# Designing an antibody against the ifkC RWD domain

The target is the RWD domain of the probable serine/threonine-protein kinase ifkC from Dictyostelium discoideum.

Target sequence: MELEALQAIFNDEFITMDPIIINRNMDTIIEGIKPIRESARFRITIKPYVGDDEKCFVSIYLVVGFPEKYPVVLPSIQVLVNKGLPQKKAIELEEKLIRESQGKIGNIMIFDLCEIAKDFLNEN

Starting antibody Fv, numbered sequentially along each chain: VH: QITLKESGPTLVKPTQTLTLTCTFSGFSLINYRMLISWIRQPPGKALEWLASINNIDVKTYNPSLKSRLTVTKDTSKNQVVLTMTNMDPVDTATYYCARTYLNLFDYWGQGTLVTVSS VL: DIQMTQSPSSLSTSVGDRVTITCRASQDIEDAVAWYQQKPGKAPKLLIYDASNLASGVASRFSGSGSGTDFTFTISSLQPEDVATYFCQQTYFQLATFGQGTKLEIK

A model of the two together, with the target as the first chain:
Amino acid sequence: MELEALQAIFNDEFITMDPIIINRNMDTIIEGIKPIRESARFRITIKPYVGDDEKCFVSIYLVVGFPEKYPVVLPSIQVLVNKGLPQKKAIELEEKLIRESQGKIGNIMIFDLCEIAKDFLNEN
Amino acid sequence: QITLKESGPTLVKPTQTLTLTCTFSGFSLINYRMLISWIRQPPGKALEWLASINNIDVKTYNPSLKSRLTVTKDTSKNQVVLTMTNMDPVDTATYYCARTYLNLFDYWGQGTLVTVSS
Amino acid sequence: DIQMTQSPSSLSTSVGDRVTITCRASQDIEDAVAWYQQKPGKAPKLLIYDASNLASGVASRFSGSGSGTDFTFTISSLQPEDVATYFCQQTYFQLATFGQGTKLEIK
Repeated sequence: MELEALQAIFNDEFITMDPIIINRNMDTIIEGIKPIRESARFRITIKPYVGDDEKCFVSIYLVVGFPEKYPVVLPSIQVLVNKGLPQKKAIELEEKLIRESQGKIGNIMIFDLCEIAKDFLNEN
Repeated sequence: QITLKESGPTLVKPTQTLTLTCTFSGFSLINYRMLISWIRQPPGKALEWLASINNIDVKTYNPSLKSRLTVTKDTSKNQVVLTMTNMDPVDTATYYCARTYLNLFDYWGQGTLVTVSS
Repeated sequence: DIQMTQSPSSLSTSVGDRVTITCRASQDIEDAVAWYQQKPGKAPKLLIYDASNLASGVASRFSGSGSGTDFTFTISSLQPEDVATYFCQQTYFQLATFGQGTKLEIK
């Protein structure tokens, strides 16, 4: 399965997290938003292709949440800076990954998104 | 009404560990880009960022102090805790916690002066 | 690390005067500068972000400008309540670095 493959690929750089569940009642001003029930949530450390962590000047965290019907429904994708990337570039990367994810609906996609992020860090 | 308040000892002896608690109210850490940060200011000197933590427990530290710092949170109590080991007189400063969004510190606690002296 | 060099270190002027404080970054940081006001014994207060944008509730006599490495903070007409120390901060990287501050006094 995709989670097992990602864990094997990223090893100690893959960290599981608690799934998010958000319930909304009918009294909120934003009615009609479905409750969010995630089946999984995890964080992957992303670095440029240069392989030595102690020599790496840039890294980010890719935080991913799988809704119950993933990959039929888009994943939650968040980019956080660990080191060396300007905040505006982190927002740019996050928006890029969200756009790329839309073209991959119906397919497992997280490794592809990780590779796009690595390319982005190499260029910036 | 957004507030943050620092609490902890005001006098610490050299080599001891400092533990400070930031208690905040009037907002929740819902957005992963919103952090609680610790910043210090030695008397008459510039502000120095120490550490930050967000709602999903992503932590960042000032690299020059990383080996001495730990930041944790208790979401149920709206608290963030800073621990700084091996205190020295040069660490005497006012310690602040602040809400952080996109590297901006938009709300600050009142600060607590911590004096390190034998 | 990005060094933020602020000048002058202190300034004494009269009510109604125009005040100008400068900050220089050790590298290009685009518009990623914030300005803070800190009154004696108080925490800093955010005034300006992204070099020129006023934070919510901040008086219009405060303004900022600049890009790249050179930034300017201005008080158009000094008021008695503006006695404070003013700091710049780079917001370009998460590792925040601050100017040393400018102490503003009234003659």

Every structure and shift in binding here is computed, not measured.

## The CDR-H1 loop and its companions

Problem: Where does a candidate with heavy-chain Y32→M and L102→Q and light-chain D31→Y stand against the starting design?

Solution: Behind it, by prediction. Neither antibody can be placed reliably on the target, so contacts cannot explain the gap.

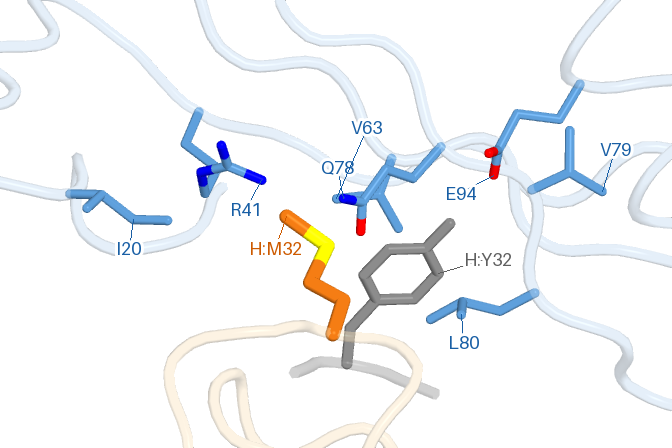
Heavy-chain Y32→M, with the old side chain gray, the new one orange, and target residues including V63, Q78 and L80 blue. Only one of the repeated predictions is pictured each time, with dashes for its possible hydrogen bonds; the text follows the consensus of the predictions, so the two can differ.

Problem: Do heavy-chain Y32→H and L102→S with light-chain Q94→F make a better binder?

Solution: No, a worse one is predicted, again with an uncertain binding mode. The starting design remains the parent, the best so far.

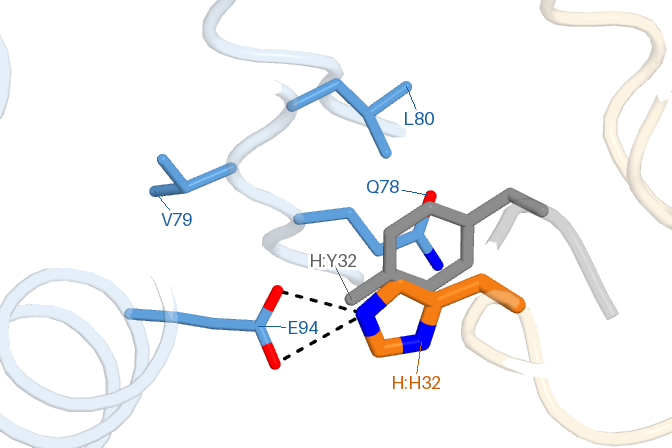
Heavy-chain Y32→H with target Q78, V79, L80 and E94.

Problem: Would a candidate with only heavy-chain Y32→G outcompete the parent?

Solution: Yes, it is expected to, and it becomes the parent. A credible pose appears, with glycine grazing target strand residues Q78 and L80. Since glycine offers so little contact, the benefit may come from removing an awkward ring or freeing the backbone.

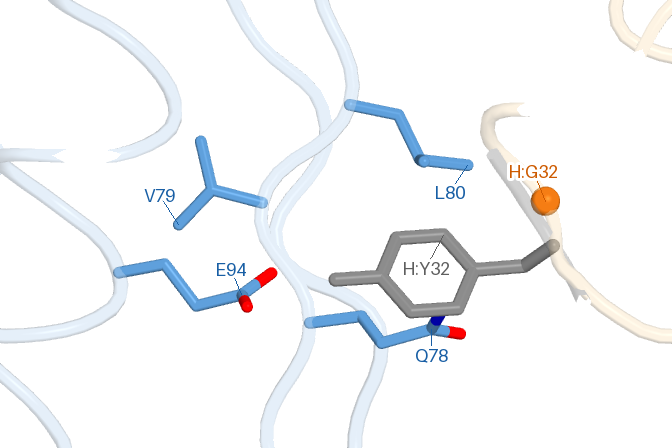
Heavy-chain Y32→G with target Q78, V79, L80 and E94.

Problem: Where does heavy-chain G32→L stand relative to this parent?

Solution: Level in predicted binding, so glycine stays. Leucine rests against target Q78 and L80, suggesting that bulk alone is not tyrosine's difficulty.

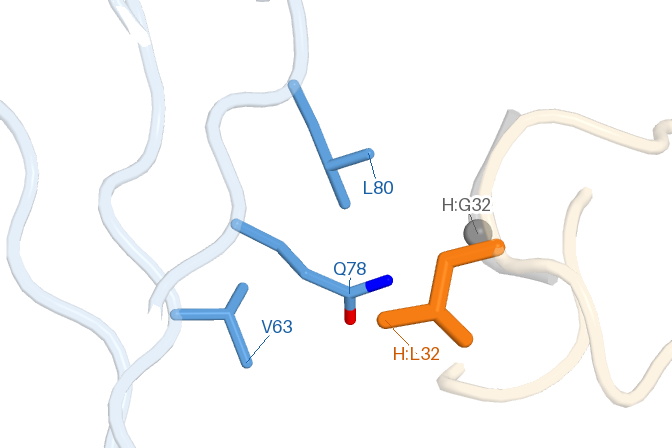
Heavy-chain G32→L with target V63, Q78 and L80.

Problem: Do heavy-chain G32→H and R33→L with light-chain Y92→R improve the binder?

Solution: No, its predicted binding is far worse. In the parent, heavy-chain R33 lies against target helix residue I91 and forms a salt bridge with E94, which leucine cannot do. Light-chain Y92 leans on target P86 and shares a backbone hydrogen bond with Q87. The candidate has no dependable pose, and no single change can be blamed.

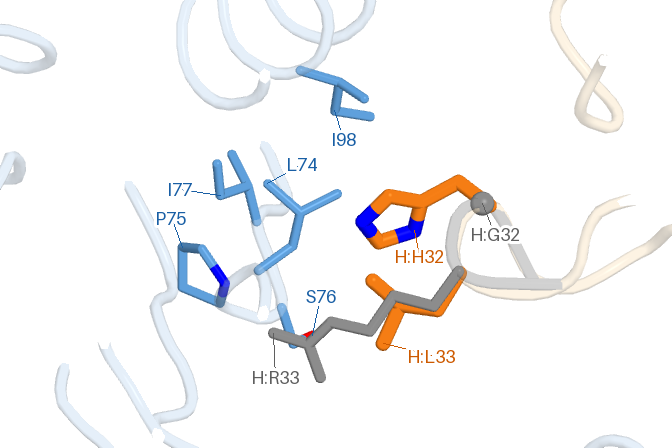
Heavy-chain R33→L and G32→H with target L74, P75, S76, I77 and I98, the parent overlaid on the candidate's pose.

Problem: Would heavy-chain N31→T and G32→T with light-chain Y92→W outcompete the parent?

Solution: No, this candidate is expected to lose. The parent's heavy-chain N31 and G32 only brush the target, while light-chain Y92 sits against target P86. Branched threonines or the larger ring might disturb that fit, but the new pose is too uncertain to tell.

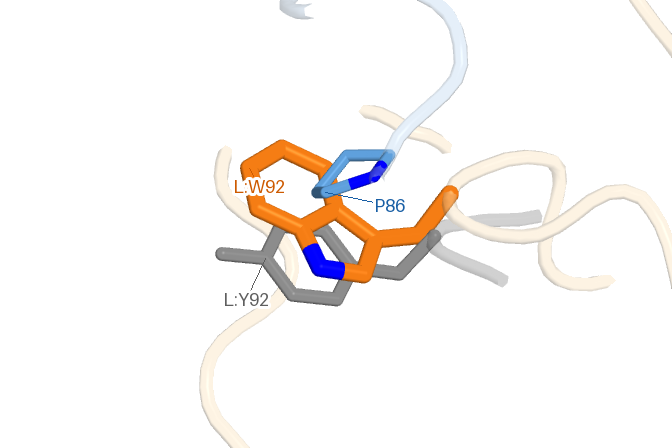
Light-chain Y92→W with target P86.

Problem: Where does heavy-chain N31→R place the antibody?

Solution: Level with the parent, as modelled, and it is not kept. Asparagine skims target Q78, whereas arginine meets target E31 and hydrogen-bonds to its backbone. Gains and losses elsewhere may cancel: heavy-chain I30 picks up target I22, for instance, while heavy-chain L102 leaves target Q87.

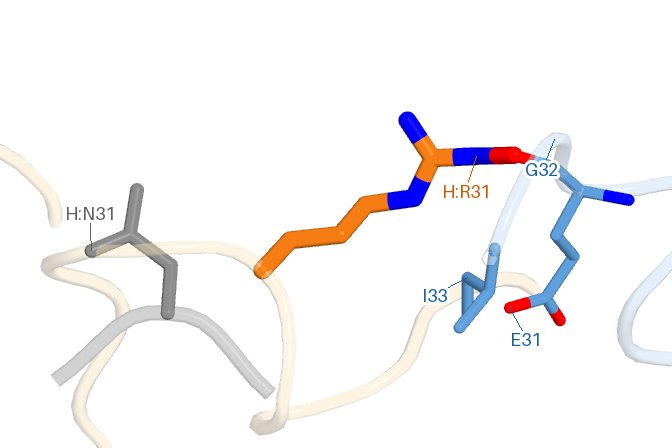
Heavy-chain N31→R with target E31, G32 and I33, the parent overlaid on the candidate's pose.

## The target helix from Q87 to E94

Problem: Do heavy-chain G32→A and R33→H with light-chain F93→M make a better binder?

Solution: No, probably a worse one by prediction, so the parent stays. Alanine touches target Q78, histidine trades the E94 salt bridge for a hydrogen bond, and methionine covers target G84, L85 and P86 as phenylalanine does. Heavy-chain V58 also loses target Y61, a possible cost despite new hydrogen bonds to target T28.

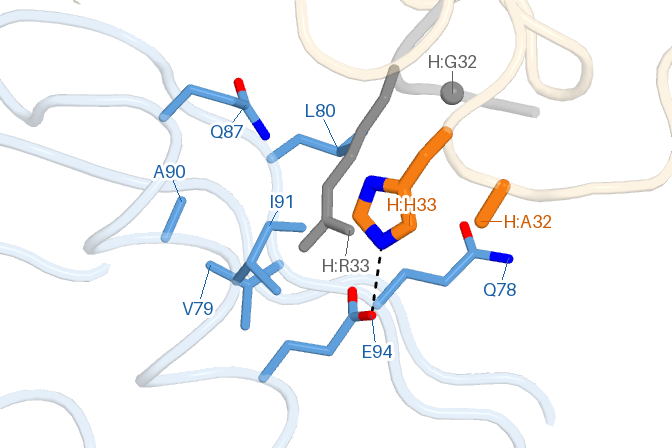
Heavy-chain R33→H and G32→A with target Q78, L80, I91 and E94.

Problem: Would heavy-chain L102→S outcompete the parent?

Solution: No, it is predicted to lose heavily. This CDR-H3 leucine lies against target Q87, and with serine no reliable pose remains. A small polar side chain apparently cannot replace its nonpolar surface. Losing this leucine may also burden the first two candidates.

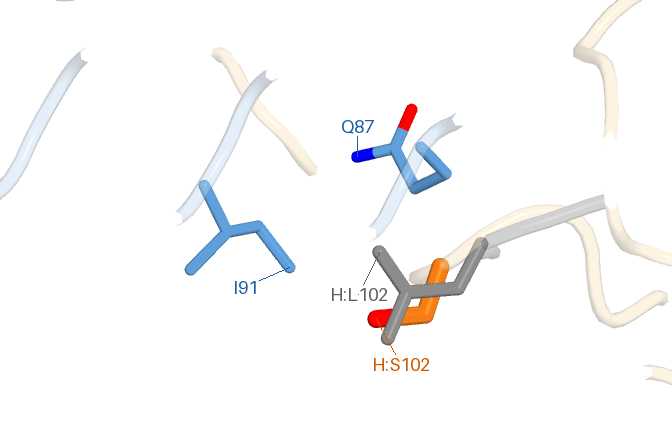
Heavy-chain L102→S with target Q87 and I91.

Problem: Where do heavy-chain R33→H and N103→Y with light-chain L95→D leave the antibody?

Solution: Level in computed binding, so none is carried forward. Histidine again hydrogen-bonds to target E94 in place of the salt bridge. Where asparagine grazes target Q87, tyrosine presses against it, hydrogen-bonding to it and to the L85 backbone. Light-chain position 95 makes no lasting contact either way. Extra hydrogen bonds need not add up to an advantage.

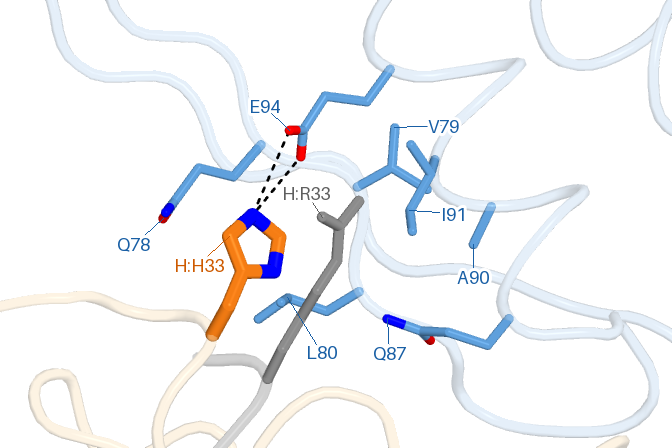
Heavy-chain R33→H with target Q87, A90, I91 and E94.

## The target strands and adjoining loop

Problem: Does heavy-chain T60→Y make a better binder?

Solution: Yes, by prediction, and this candidate becomes the parent. Threonine in CDR-H2 has no consistent target contact, but tyrosine hydrogen-bonds to the backbone of target V81. Its longer reach likely carries a hydroxyl across a gap that threonine cannot span.

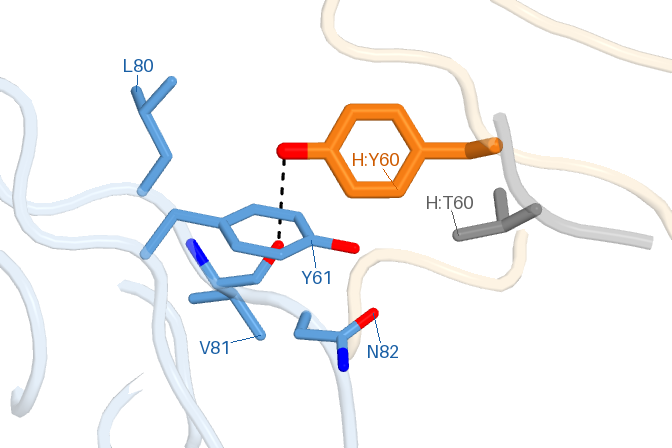
Heavy-chain T60→Y with target Y61, L80, V81 and N82.

Problem: Would light-chain F93→M outcompete this parent?

Solution: Plausibly not; they are modelled as evenly matched, and phenylalanine stays. Methionine keeps target loop residues G84 and P86 but gives up L85, while heavy-chain I56 and N103 settle against target L80 and Q87. Either hydrophobic side chain seems to suit the loop.

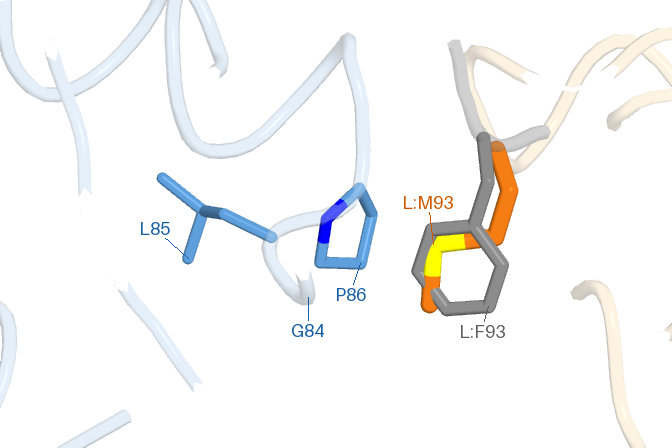
Light-chain F93→M with target G84, L85 and P86.

Problem: Where does a candidate with heavy-chain V58→E and N103→L and light-chain Y92→H stand?

Solution: Behind the parent in predicted binding. Glutamate gains a salt bridge with target R43 but loses valine's packing against Y61. Leucine rests on target Q87, and histidine preserves tyrosine's contacts. Elsewhere, heavy-chain Y60 loses its bond to target V81 and heavy-chain L102 leaves target Q87, losses that may outweigh the new charge pair.

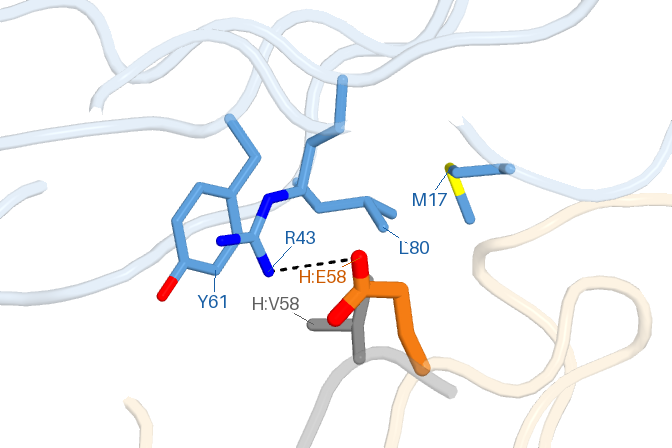
Heavy-chain V58→E with target M17, R43, Y61 and L80.

Problem: Do heavy-chain G32→L and R33→H with light-chain F93→M improve the binder?

Solution: Yes, the predicted gain is large, and all three are kept. Leucine fills the space beside target V63, Q78 and L80 that glycine leaves open. Histidine lies against target I91 and E94, replacing the salt bridge with a hydrogen bond, and methionine retains target G84, L85 and P86. Heavy-chain N103 also closes onto target Q87.

Neither the leucine nor the methionine helps alone, and histidine is never tried alone, so the credit belongs to the set. The similar alanine candidate also lacks heavy-chain Y60, so it cannot isolate leucine's role.

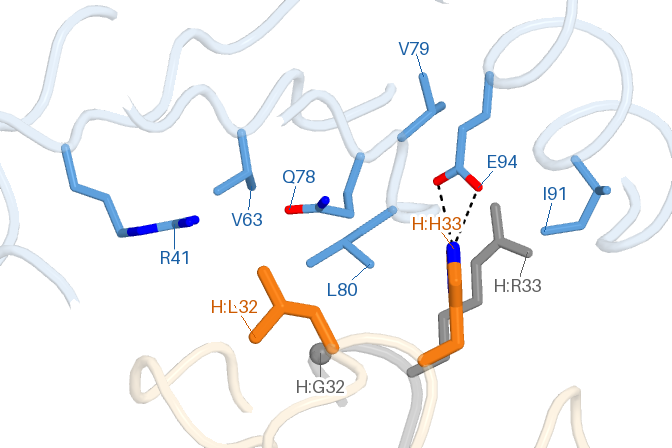
Heavy-chain R33→H and G32→L with target V63, Q78, L80, I91 and E94.

## The whole interface

This last candidate is the best overall, carrying heavy-chain Y32→L, R33→H and T60→Y and light-chain F93→M. It is predicted to bind far better than the start, with moderate confidence in its modelled interface.

Final sequence: VH: QITLKESGPTLVKPTQTLTLTCTFSGFSLINLHMLISWIRQPPGKALEWLASINNIDVKYYNPSLKSRLTVTKDTSKNQVVLTMTNMDPVDTATYYCARTYLNLFDYWGQGTLVTVSS VL: DIQMTQSPSSLSTSVGDRVTITCRASQDIEDAVAWYQQKPGKAPKLLIYDASNLASGVASRFSGSGSGTDFTFTISSLQPEDVATYFCQQTYMQLATFGQGTKLEIK

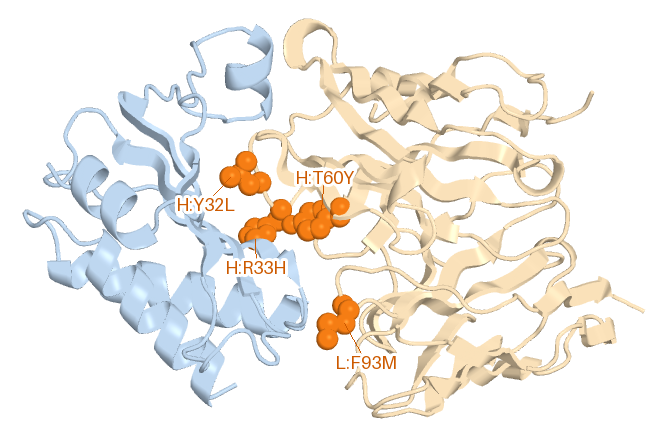
The final complex, with the target pale blue, the antibody pale orange, and side chains that differ from the start as orange spheres.

Along the target's strands, the predictions favor aliphatic side chains at heavy-chain 32, 56 and 58, with heavy-chain Y60 reaching the target V81 backbone. At the helix, they favor heavy-chain L102 against target Q87 and I91, and a hydrogen-bond donor at heavy-chain 33 for target E94. Light-chain D31 and D50 pair with target K88, though their contributions are not isolated. The target's G84 to P86 loop suits light-chain Y92 and a hydrophobic residue at light-chain 93.

The predictions favor taking heavy-chain L32 and H33 together with light-chain M93. They discourage tyrosine at heavy-chain 32, a small polar residue at heavy-chain 102 and, more tentatively, trading established packing for a new salt bridge.